Side-chain replacements in a minibinder against a GSKIP domain-containing protein

The starting design is a helical minibinder of 94 residues, modelled against a GSKIP domain-containing protein from Papilionoidea, or possibly one domain of that protein.

Target sequence: MSEQVLDQNTWPKEAEAAINDIKKHVKTACISTALKNTNQCVYLNLTTLEDLNYCIEMSAAGFRVVGRKYDDTNLATIENMNYETPYALLNSISQKYRESFGGELMNKLLDLAKKTDG

Starting design: SKKLSAKKIKKIKKKLKKEAKELFDEAGDDEEDKLFKEVAKDLMKMAQWPDENFQQALTPLAQKLIPVKSELKGNKKLTALINLIINAKDLFKQ

Predicted starting complex, target first:
Amino acid sequence: MSEQVLDQNTWPKEAEAAINDIKKHVKTACISTALKNTNQCVYLNLTTLEDLNYCIEMSAAGFRVVGRKYDDTNLATIENMNYETPYALLNSISQKYRESFGGELMNKLLDLAKKTDG
Amino acid sequence: SKKLSAKKIKKIKKKLKKEAKELFDEAGDDEEDKLFKEVAKDLMKMAQWPDENFQQALTPLAQKLIPVKSELKGNKKLTALINLIINAKDLFKQ
């Protein structure tokens, strides 16, 4: 009974925060308007830099791929991997996300090293 | 080894995140410090990746930074930041 669960009113705000955290490393990320929110979950539609589409369930259990098309939950009965963060999920499903993030990180480190030289 | 527990990787991730935050908090506000802070934040974000992907991403980063570290001269903050990355990778093999 007394658990910290998000509800129908707070899920969209948390989903927007998750989208903002990953937005620069994907082609599209938005809250689904076709799938209804519940007190237990919200759905996101995502297009990776690879041009691959996903439907993501966000809930107290984390982030889970539930479909390979927008607004599709066909994988919900098969897929049981939940990720704690949207970064963790993207890291699993998108090699170009990992490359984009890692490349920027390395470039920043190299820039710092060059400035100390001179 | 493949038997490195999820518990140990989680501990390494928490240590990296804490130390990156400390370096972030100690940095100033000039242009060089802004970029330094961005890197510290990126490391904290990367520490939230799935354990296997965190380990796989950090390893080549640490390897590329070894020669960069060996050529640094007198930049204690950057050396600390680079050591944080290299030391975390070294713990994966223990």

The binder's second and third helices lie along a target helix that presents Phe101, Leu105, Met106, Leu109 and Leu112. At one end, binder Trp49 and Asn53 meet target Asn91. At the other, binder Leu72, Asn75 and Leu78 reach the area of target Ala113 and Thr116. Nothing here has been assayed, and all structures and effects on binding are model predictions.

Each step replaces binder residues in the current lead, the best design so far, which at first is the starting design.

Step 1 makes L61Y and V68I in the third helix. Leu61 rests on target Leu105 and Met106, while Val68 grazes target Leu110 and Ala113. Introduced together, the replacements produce a predicted gain in binding, and the variant becomes the current lead. Tyr61 extends to target Gly102, and Ile68 settles against target Leu110. The ring may use the space that glycine leaves open, though either replacement could be responsible.

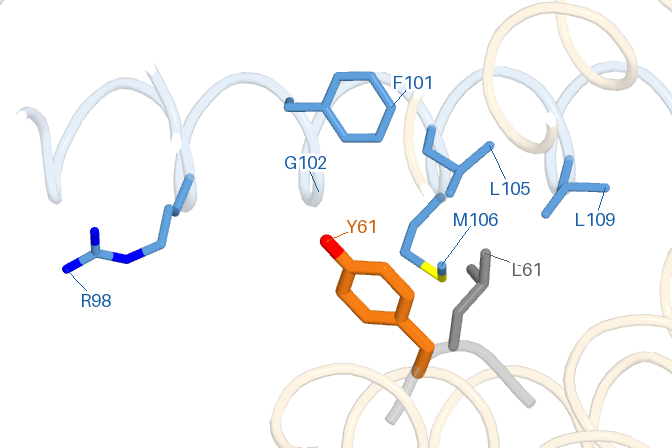
L61Y near target Gly102, Leu105 and Met106, with the old side chain gray, the new one orange and target residues blue. In every panel, a dashed line is a polar contact in that particular model; the text goes by what most predictions agree on, which may be fewer bonds.

Step 2 tries L35I and L65M. Leu35 lies against target Lys108 and Leu112, and Leu65 against target Met106 and Leu109. In the model, the pair appears to be neutral, so the lead stays. Ile35 keeps the same partners and Met65 adds target Leu105, suggesting that these sites accept similar nonpolar side chains.

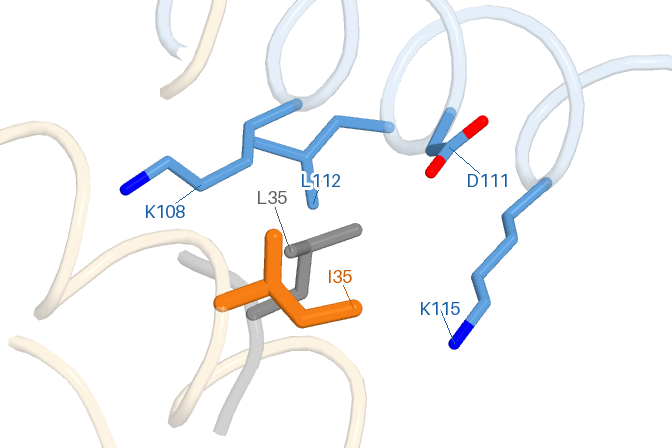
L35I beside target Lys108 and Leu112.

Step 3 combines L65F with L72A. Leu65 touches target Met106 and Leu109, and loop residue Leu72 touches target Ala113. From what the model says, this likely has no effect on binding, and it is not kept. Phe65 adds target Leu105, while Ala72 only brushes the surface. Both sites may be tolerant, or a gain may offset a loss.

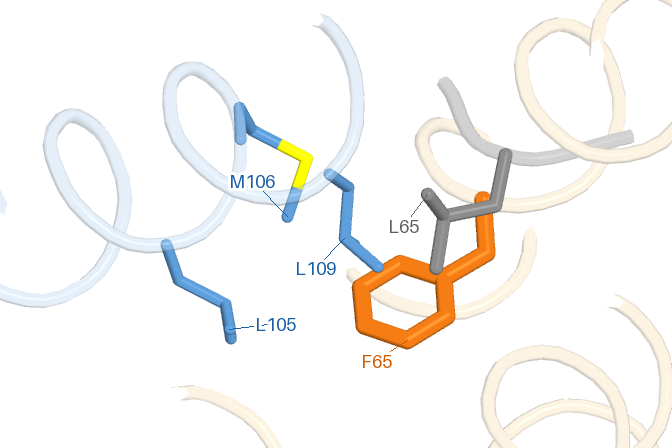
L65F among target Leu105, Met106 and Leu109.

Step 4 brings K41E, M46E and K73R. Met46 sits on target Phe101, Lys41 has no stable partner, and Lys73 skims target Asp117. The variant's affinity is estimated to be lower than that of the current lead. Glu46 still meets Phe101, while Glu41 and Arg73 make no lasting contact. A carboxylate against an aromatic face is a plausible cost, since it gives up water without finding a polar partner.

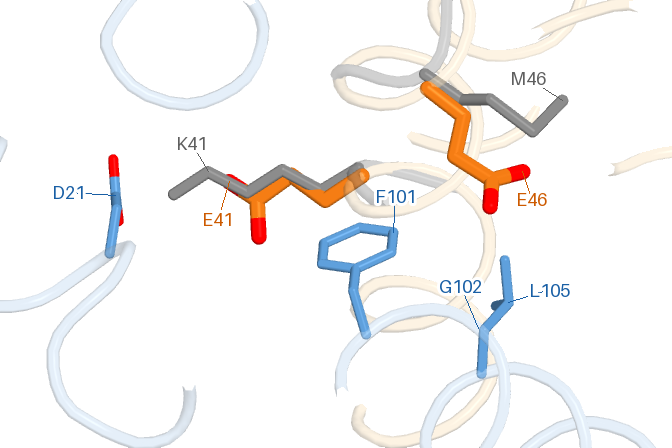
M46E and K41E, with target Phe101 and Leu105.

Step 5 makes L43A and I82E. Leu43 touches target Leu105, and Ile82, in the fourth helix, just reaches target Leu109. The pair produces a large predicted loss in binding. Neither new residue holds a target contact, and binder Tyr61 loses Leu105. Shortening one nonpolar side chain and charging another may disturb the binder's own core as well as the interface.

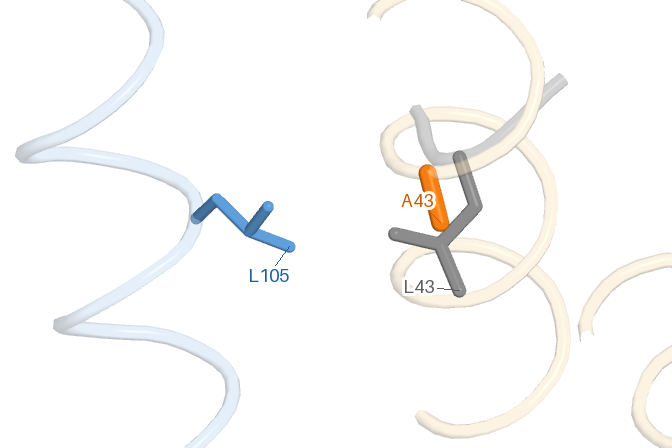
L43A beside target Leu105.

Step 6 introduces D42L, P50T and N53Y. Asp42 touches target Phe101 and forms a salt bridge with target Lys108. Pro50 lies on target Ala88 and Asn91, and Asn53 hydrogen-bonds to Asn91. In the model, the set appears to boost binding and becomes the current lead. Leu42 covers target Phe101, Glu104 and Leu105. Thr50 reaches target Tyr83 and hydrogen-bonds to Asn91, while Tyr53 spreads over target Asn91, Ser92 and Arg98. Broader packing probably outweighs the lost salt bridge, but the three effects cannot be separated.

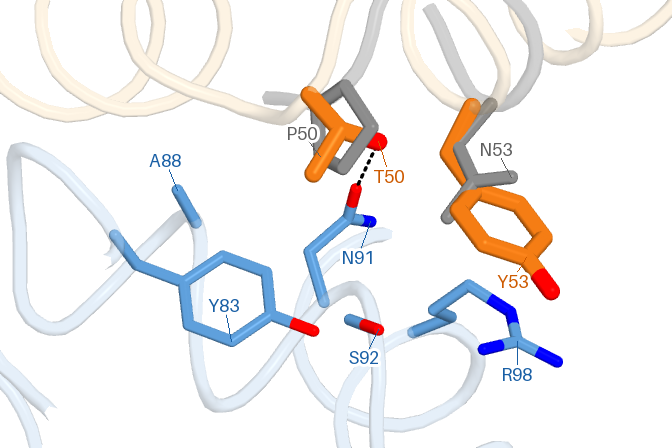
P50T and N53Y near target Tyr83, Ala88, Asn91, Ser92 and Arg98.

Step 7 tries E32Q, K45R and M46K. Glu32 touches target Thr116, and Met46 touches target Phe101. Lys45 lies along target Tyr87 and Phe101 and hydrogen-bonds to the backbone of target Asp21. From what the model says, the set likely diminishes binding severely. The complex cannot be placed reliably, so there are no contacts to interpret. Charge at position 46 is again a suspect, this time with the opposite sign.

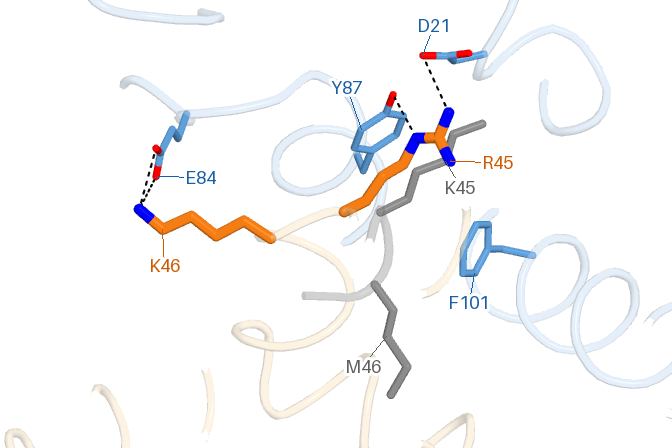
K45R and M46K, with target Asp21, Glu84, Tyr87 and Phe101.

Step 8 makes E38L, Y53F and L81M. Glu38 forms a salt bridge with target Lys108, Tyr53 covers target Asn91, Ser92 and Arg98, and Leu81 grazes target Leu112. The variant's affinity is estimated to be far below the lead's. Leu38 still touches Lys108 but cannot pair with its charge, Phe53 keeps the same partners, and Met81 drifts out of contact. Binder Gln48 and Trp49 also lose hydrogen bonds to the target, so weakened polar anchoring may contribute.

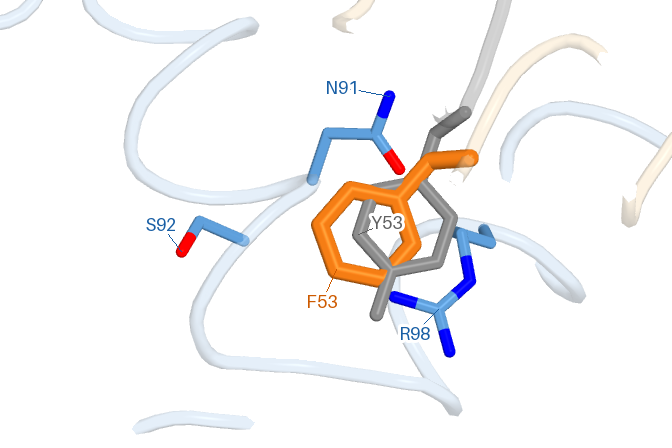
Y53F beside target Asn91, Ser92 and Arg98.

Step 9 pairs E31I with T50I. Glu31 has no regular target partner, while Thr50 touches target Tyr83 and Ala88 and hydrogen-bonds to target Asn91. Introduced into the lead, the pair produces a large predicted loss in binding. Neither isoleucine engages the target, and binder Tyr53 loses Asn91. Isoleucine is bulkier than threonine and lacks its hydroxyl, so it may fit this loop site poorly.

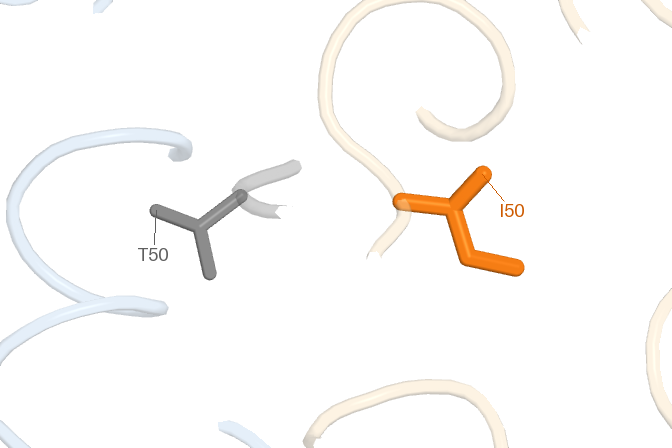
T50I, with the old binder laid onto the new pose and no target residue close enough to draw.

Step 10 tries L42M and Y53E. Leu42 lies on target Phe101, Glu104 and Leu105, and Tyr53 on target Asn91, Ser92 and Arg98. In the model, the pair appears to compromise binding badly. Met42 keeps its partners and adds target Lys108, whereas Glu53 loses Arg98 despite their opposite charges. That arginine may be better served by a ring lying along it.

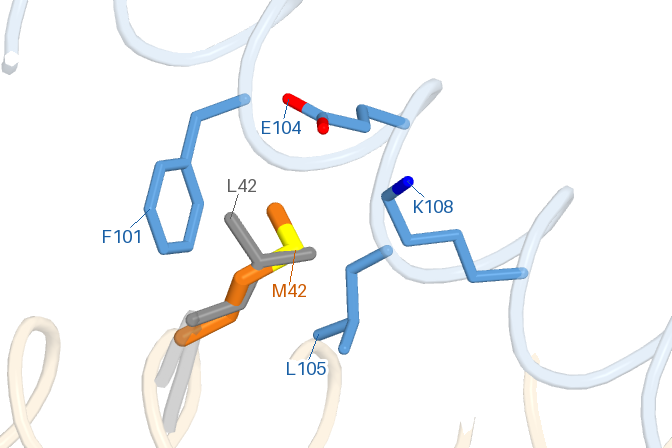
L42M among target Phe101, Glu104, Leu105 and Lys108.

Step 11 combines Y53F with L78W. Tyr53 spans target Asn91, Ser92 and Arg98, and Leu78 touches target Leu112 and Ala113. From what the model says, this likely diminishes binding. Phe53 loses Ser92, and Trp78 trades Ala113 for target Leu109. Either the missing hydroxyl or the bulky indole could account for the decline.

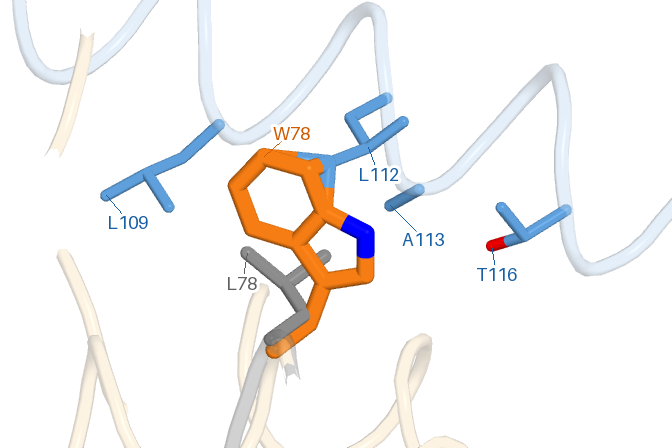
L78W near target Leu109, Leu112 and Ala113.

Step 12 makes V39T and K64I. Val39 sits among target Lys108, Leu109 and Leu112, and Lys64 lies on target Met106. The variant's affinity is estimated to be close to the lead's, and the lead stays. Both new residues keep the old contacts. Threonine probably passes because it shares valine's shape, and isoleucine can stand in for lysine's nonpolar stem.

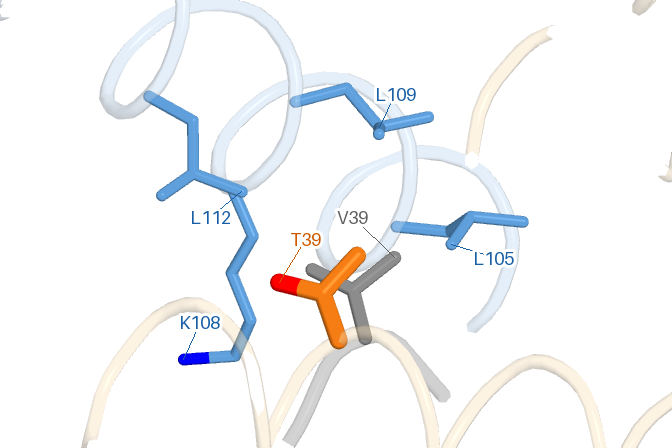
V39T among target Lys108, Leu109 and Leu112.

Step 13 tries Y53N and L65I. Tyr53 rests on target Asn91, Ser92 and Arg98, and Leu65 on target Met106 and Leu109. The pair produces a predicted loss in binding. Asn53 restores the original hydrogen bonds to Asn91 but leaves Ser92, while Ile65 keeps its partners. Since position 65 has accepted other nonpolar residues, losing tyrosine is the likelier cause.

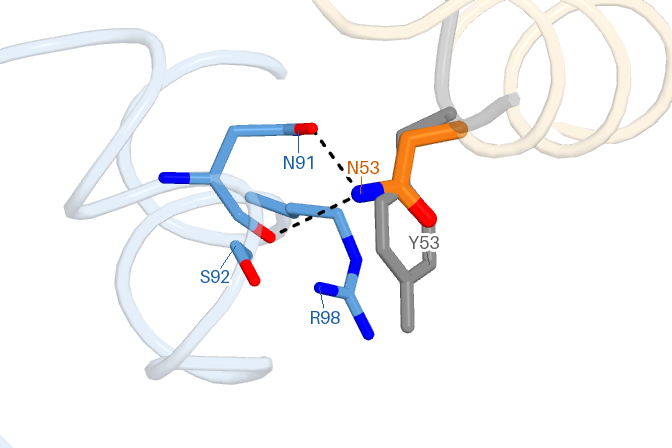
Y53N beside target Asn91, Ser92 and Arg98.

Step 14 introduces V39I and N75F. Val39 touches target Lys108, Leu109 and Leu112, and loop residue Asn75 hydrogen-bonds to target Thr116. In the model, the pair appears to boost binding and becomes the current lead. Ile39 holds the same partners with a larger side chain, and Phe75 gives up the hydrogen bond to lie across target Leu112 and Thr116. Together they probably bury this nonpolar end of the target helix more fully.

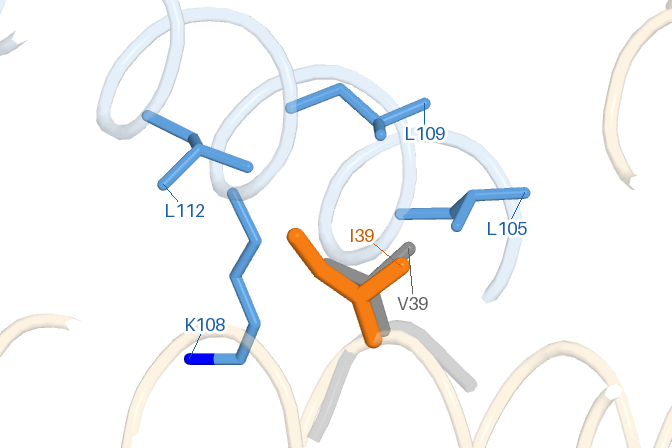
V39I among target Lys108, Leu109 and Leu112.

Step 15 brings Q48D, A57S and K64P. Gln48 touches target Thr85 and Tyr87, with a backbone hydrogen bond to Thr85. Ala57 has no stable target contact, and Lys64 lies on target Met106. From what the model says, the set likely diminishes binding sharply. Asp48 slips off Thr85, Ser57 stays unengaged, and binder Lys45 loses target Asp21. Pro64 still meets Met106, but proline lacks a backbone NH and may distort the third helix.

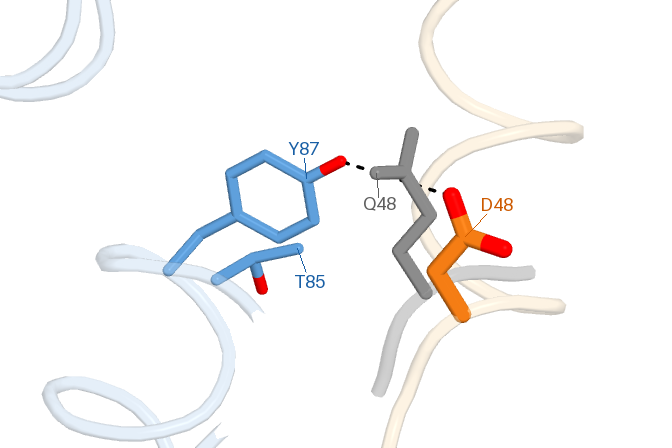
Q48D near target Thr85 and Tyr87.

Step 16 makes F36I and W49Q. Phe36 touches target Leu112, and Trp49 lies against target Asn91 and Phe101. The variant's affinity is estimated to be far lower than the lead's. Ile36 keeps its contact, but Gln49 only skims the surface, and binder Gln48 and Thr50 also lose interactions. The broad indole may brace this whole loop against the target.

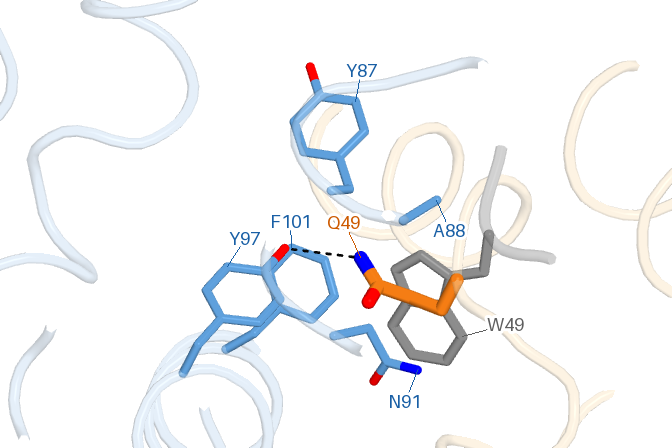
W49Q near target Tyr87, Asn91, Tyr97 and Phe101.

Step 17 pairs W49Q with K64P, replacing the tryptophan on target Asn91 and Phe101 and the lysine on target Met106. Introduced into the lead, they produce a large predicted loss in binding. Gln49 hydrogen-bonds to Asn91 but leaves Phe101. Pro64 stays on Met106, yet binder Tyr61 and Leu65 come off it, consistent with a disturbed helix.

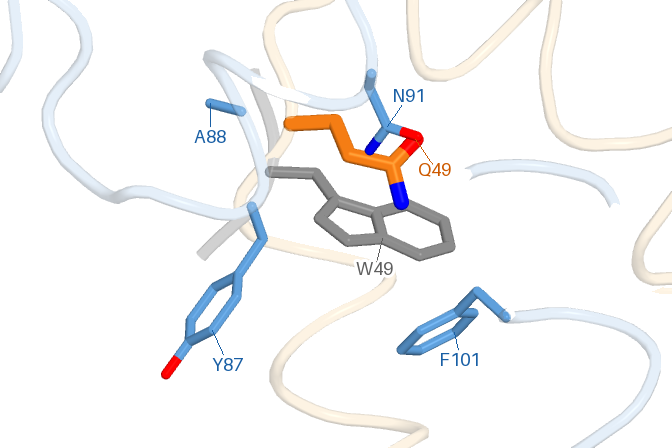
W49Q with target Tyr87, Ala88, Asn91 and Phe101.

Step 18 combines W49Q with A57S. Trp49 again starts on target Asn91 and Phe101, and Ala57 has no lasting partner. In the model, the pair appears to compromise binding heavily. Gln49 again bonds to Asn91 without covering Phe101, and Ser57 stays clear of the target. W49Q is never tested alone, but large losses with three different companions point toward the missing tryptophan.

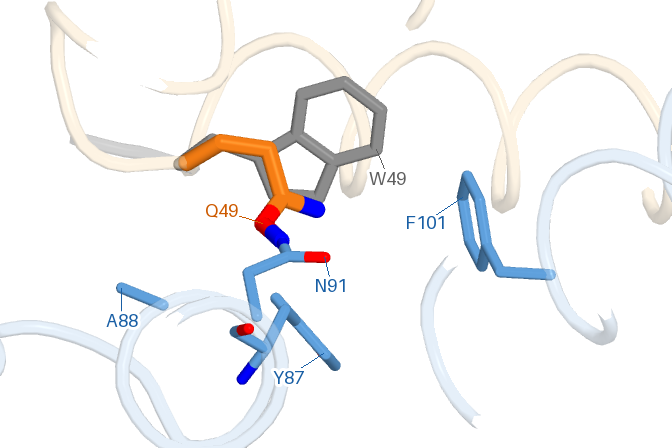
W49Q beside target Asn91 and Phe101.

Step 19 tries L42A and E71P. Leu42 covers target Phe101, Glu104, Leu105 and Lys108. Glu71 makes a backbone hydrogen bond to target Thr116 and sits near the like charge of target Asp117. From what the model says, the pair likely diminishes binding greatly. Ala42 hardly reaches the surface, Pro71 disengages, and the binder shifts on the target. A gap at position 42 and a constrained helix end could both contribute.

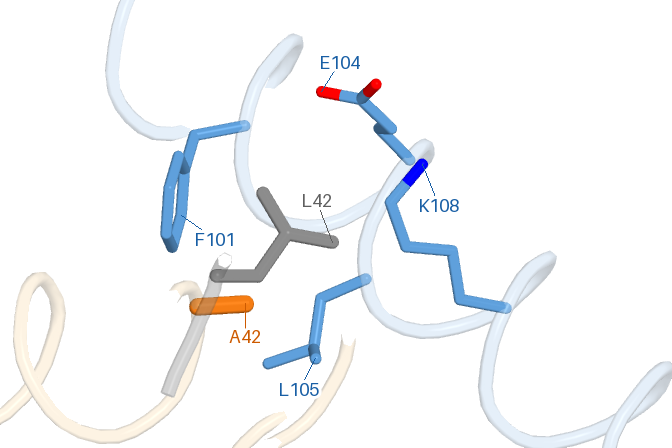
L42A near target Phe101, Glu104, Leu105 and Lys108.

The best design is the lead from step 14, carrying V39I, D42L, P50T, N53Y, L61Y, V68I and N75F. Its interface is modelled with confidence, and it is predicted to bind far better than the starting design.

Final design: SKKLSAKKIKKIKKKLKKEAKELFDEAGDDEEDKLFKEIAKLLMKMAQWTDEYFQQALTPYAQKLIPIKSELKGFKKLTALINLIINAKDLFKQ

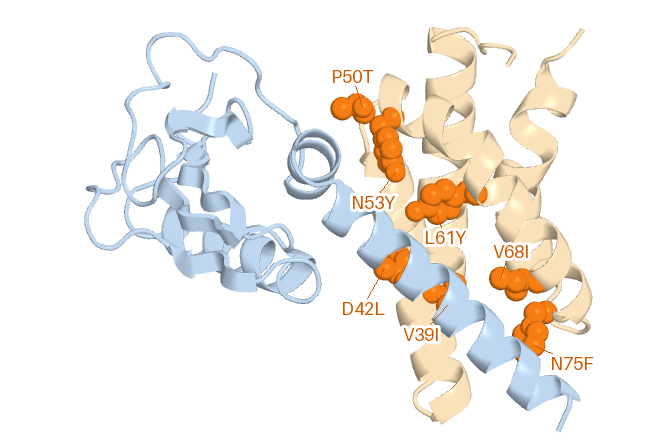
The whole final complex, with the target pale blue, the binder pale orange and side chains that differ from the start as orange spheres.

The predictions favor continuous nonpolar cover of the target helix from Phe101 to Leu112, although every inference comes from grouped replacements. On the binder, that means Leu42, Leu43 and Met46 over the Phe101 and Leu105 patch, and Tyr61 beside target Gly102. Farther along, Ile39, Ile68 and Phe75 cover the stretch from target Leu109 to Thr116. Positions 35 and 65 appear to accept a choice of nonpolar side chains.

Around target Asn91 and Arg98, the predictions favor large rings with polar groups, binder Trp49 and Tyr53, with the small Thr50 reaching target Tyr83. Binder Lys45 and Gln48 secure the edge through hydrogen bonds to target Asp21 and Thr85. The models argue against charge at binder positions 46 and 82, alanine at 42 or 43, isoleucine at 50, proline in the third helix, and giving up the rings at 49 and 53 for smaller polar residues.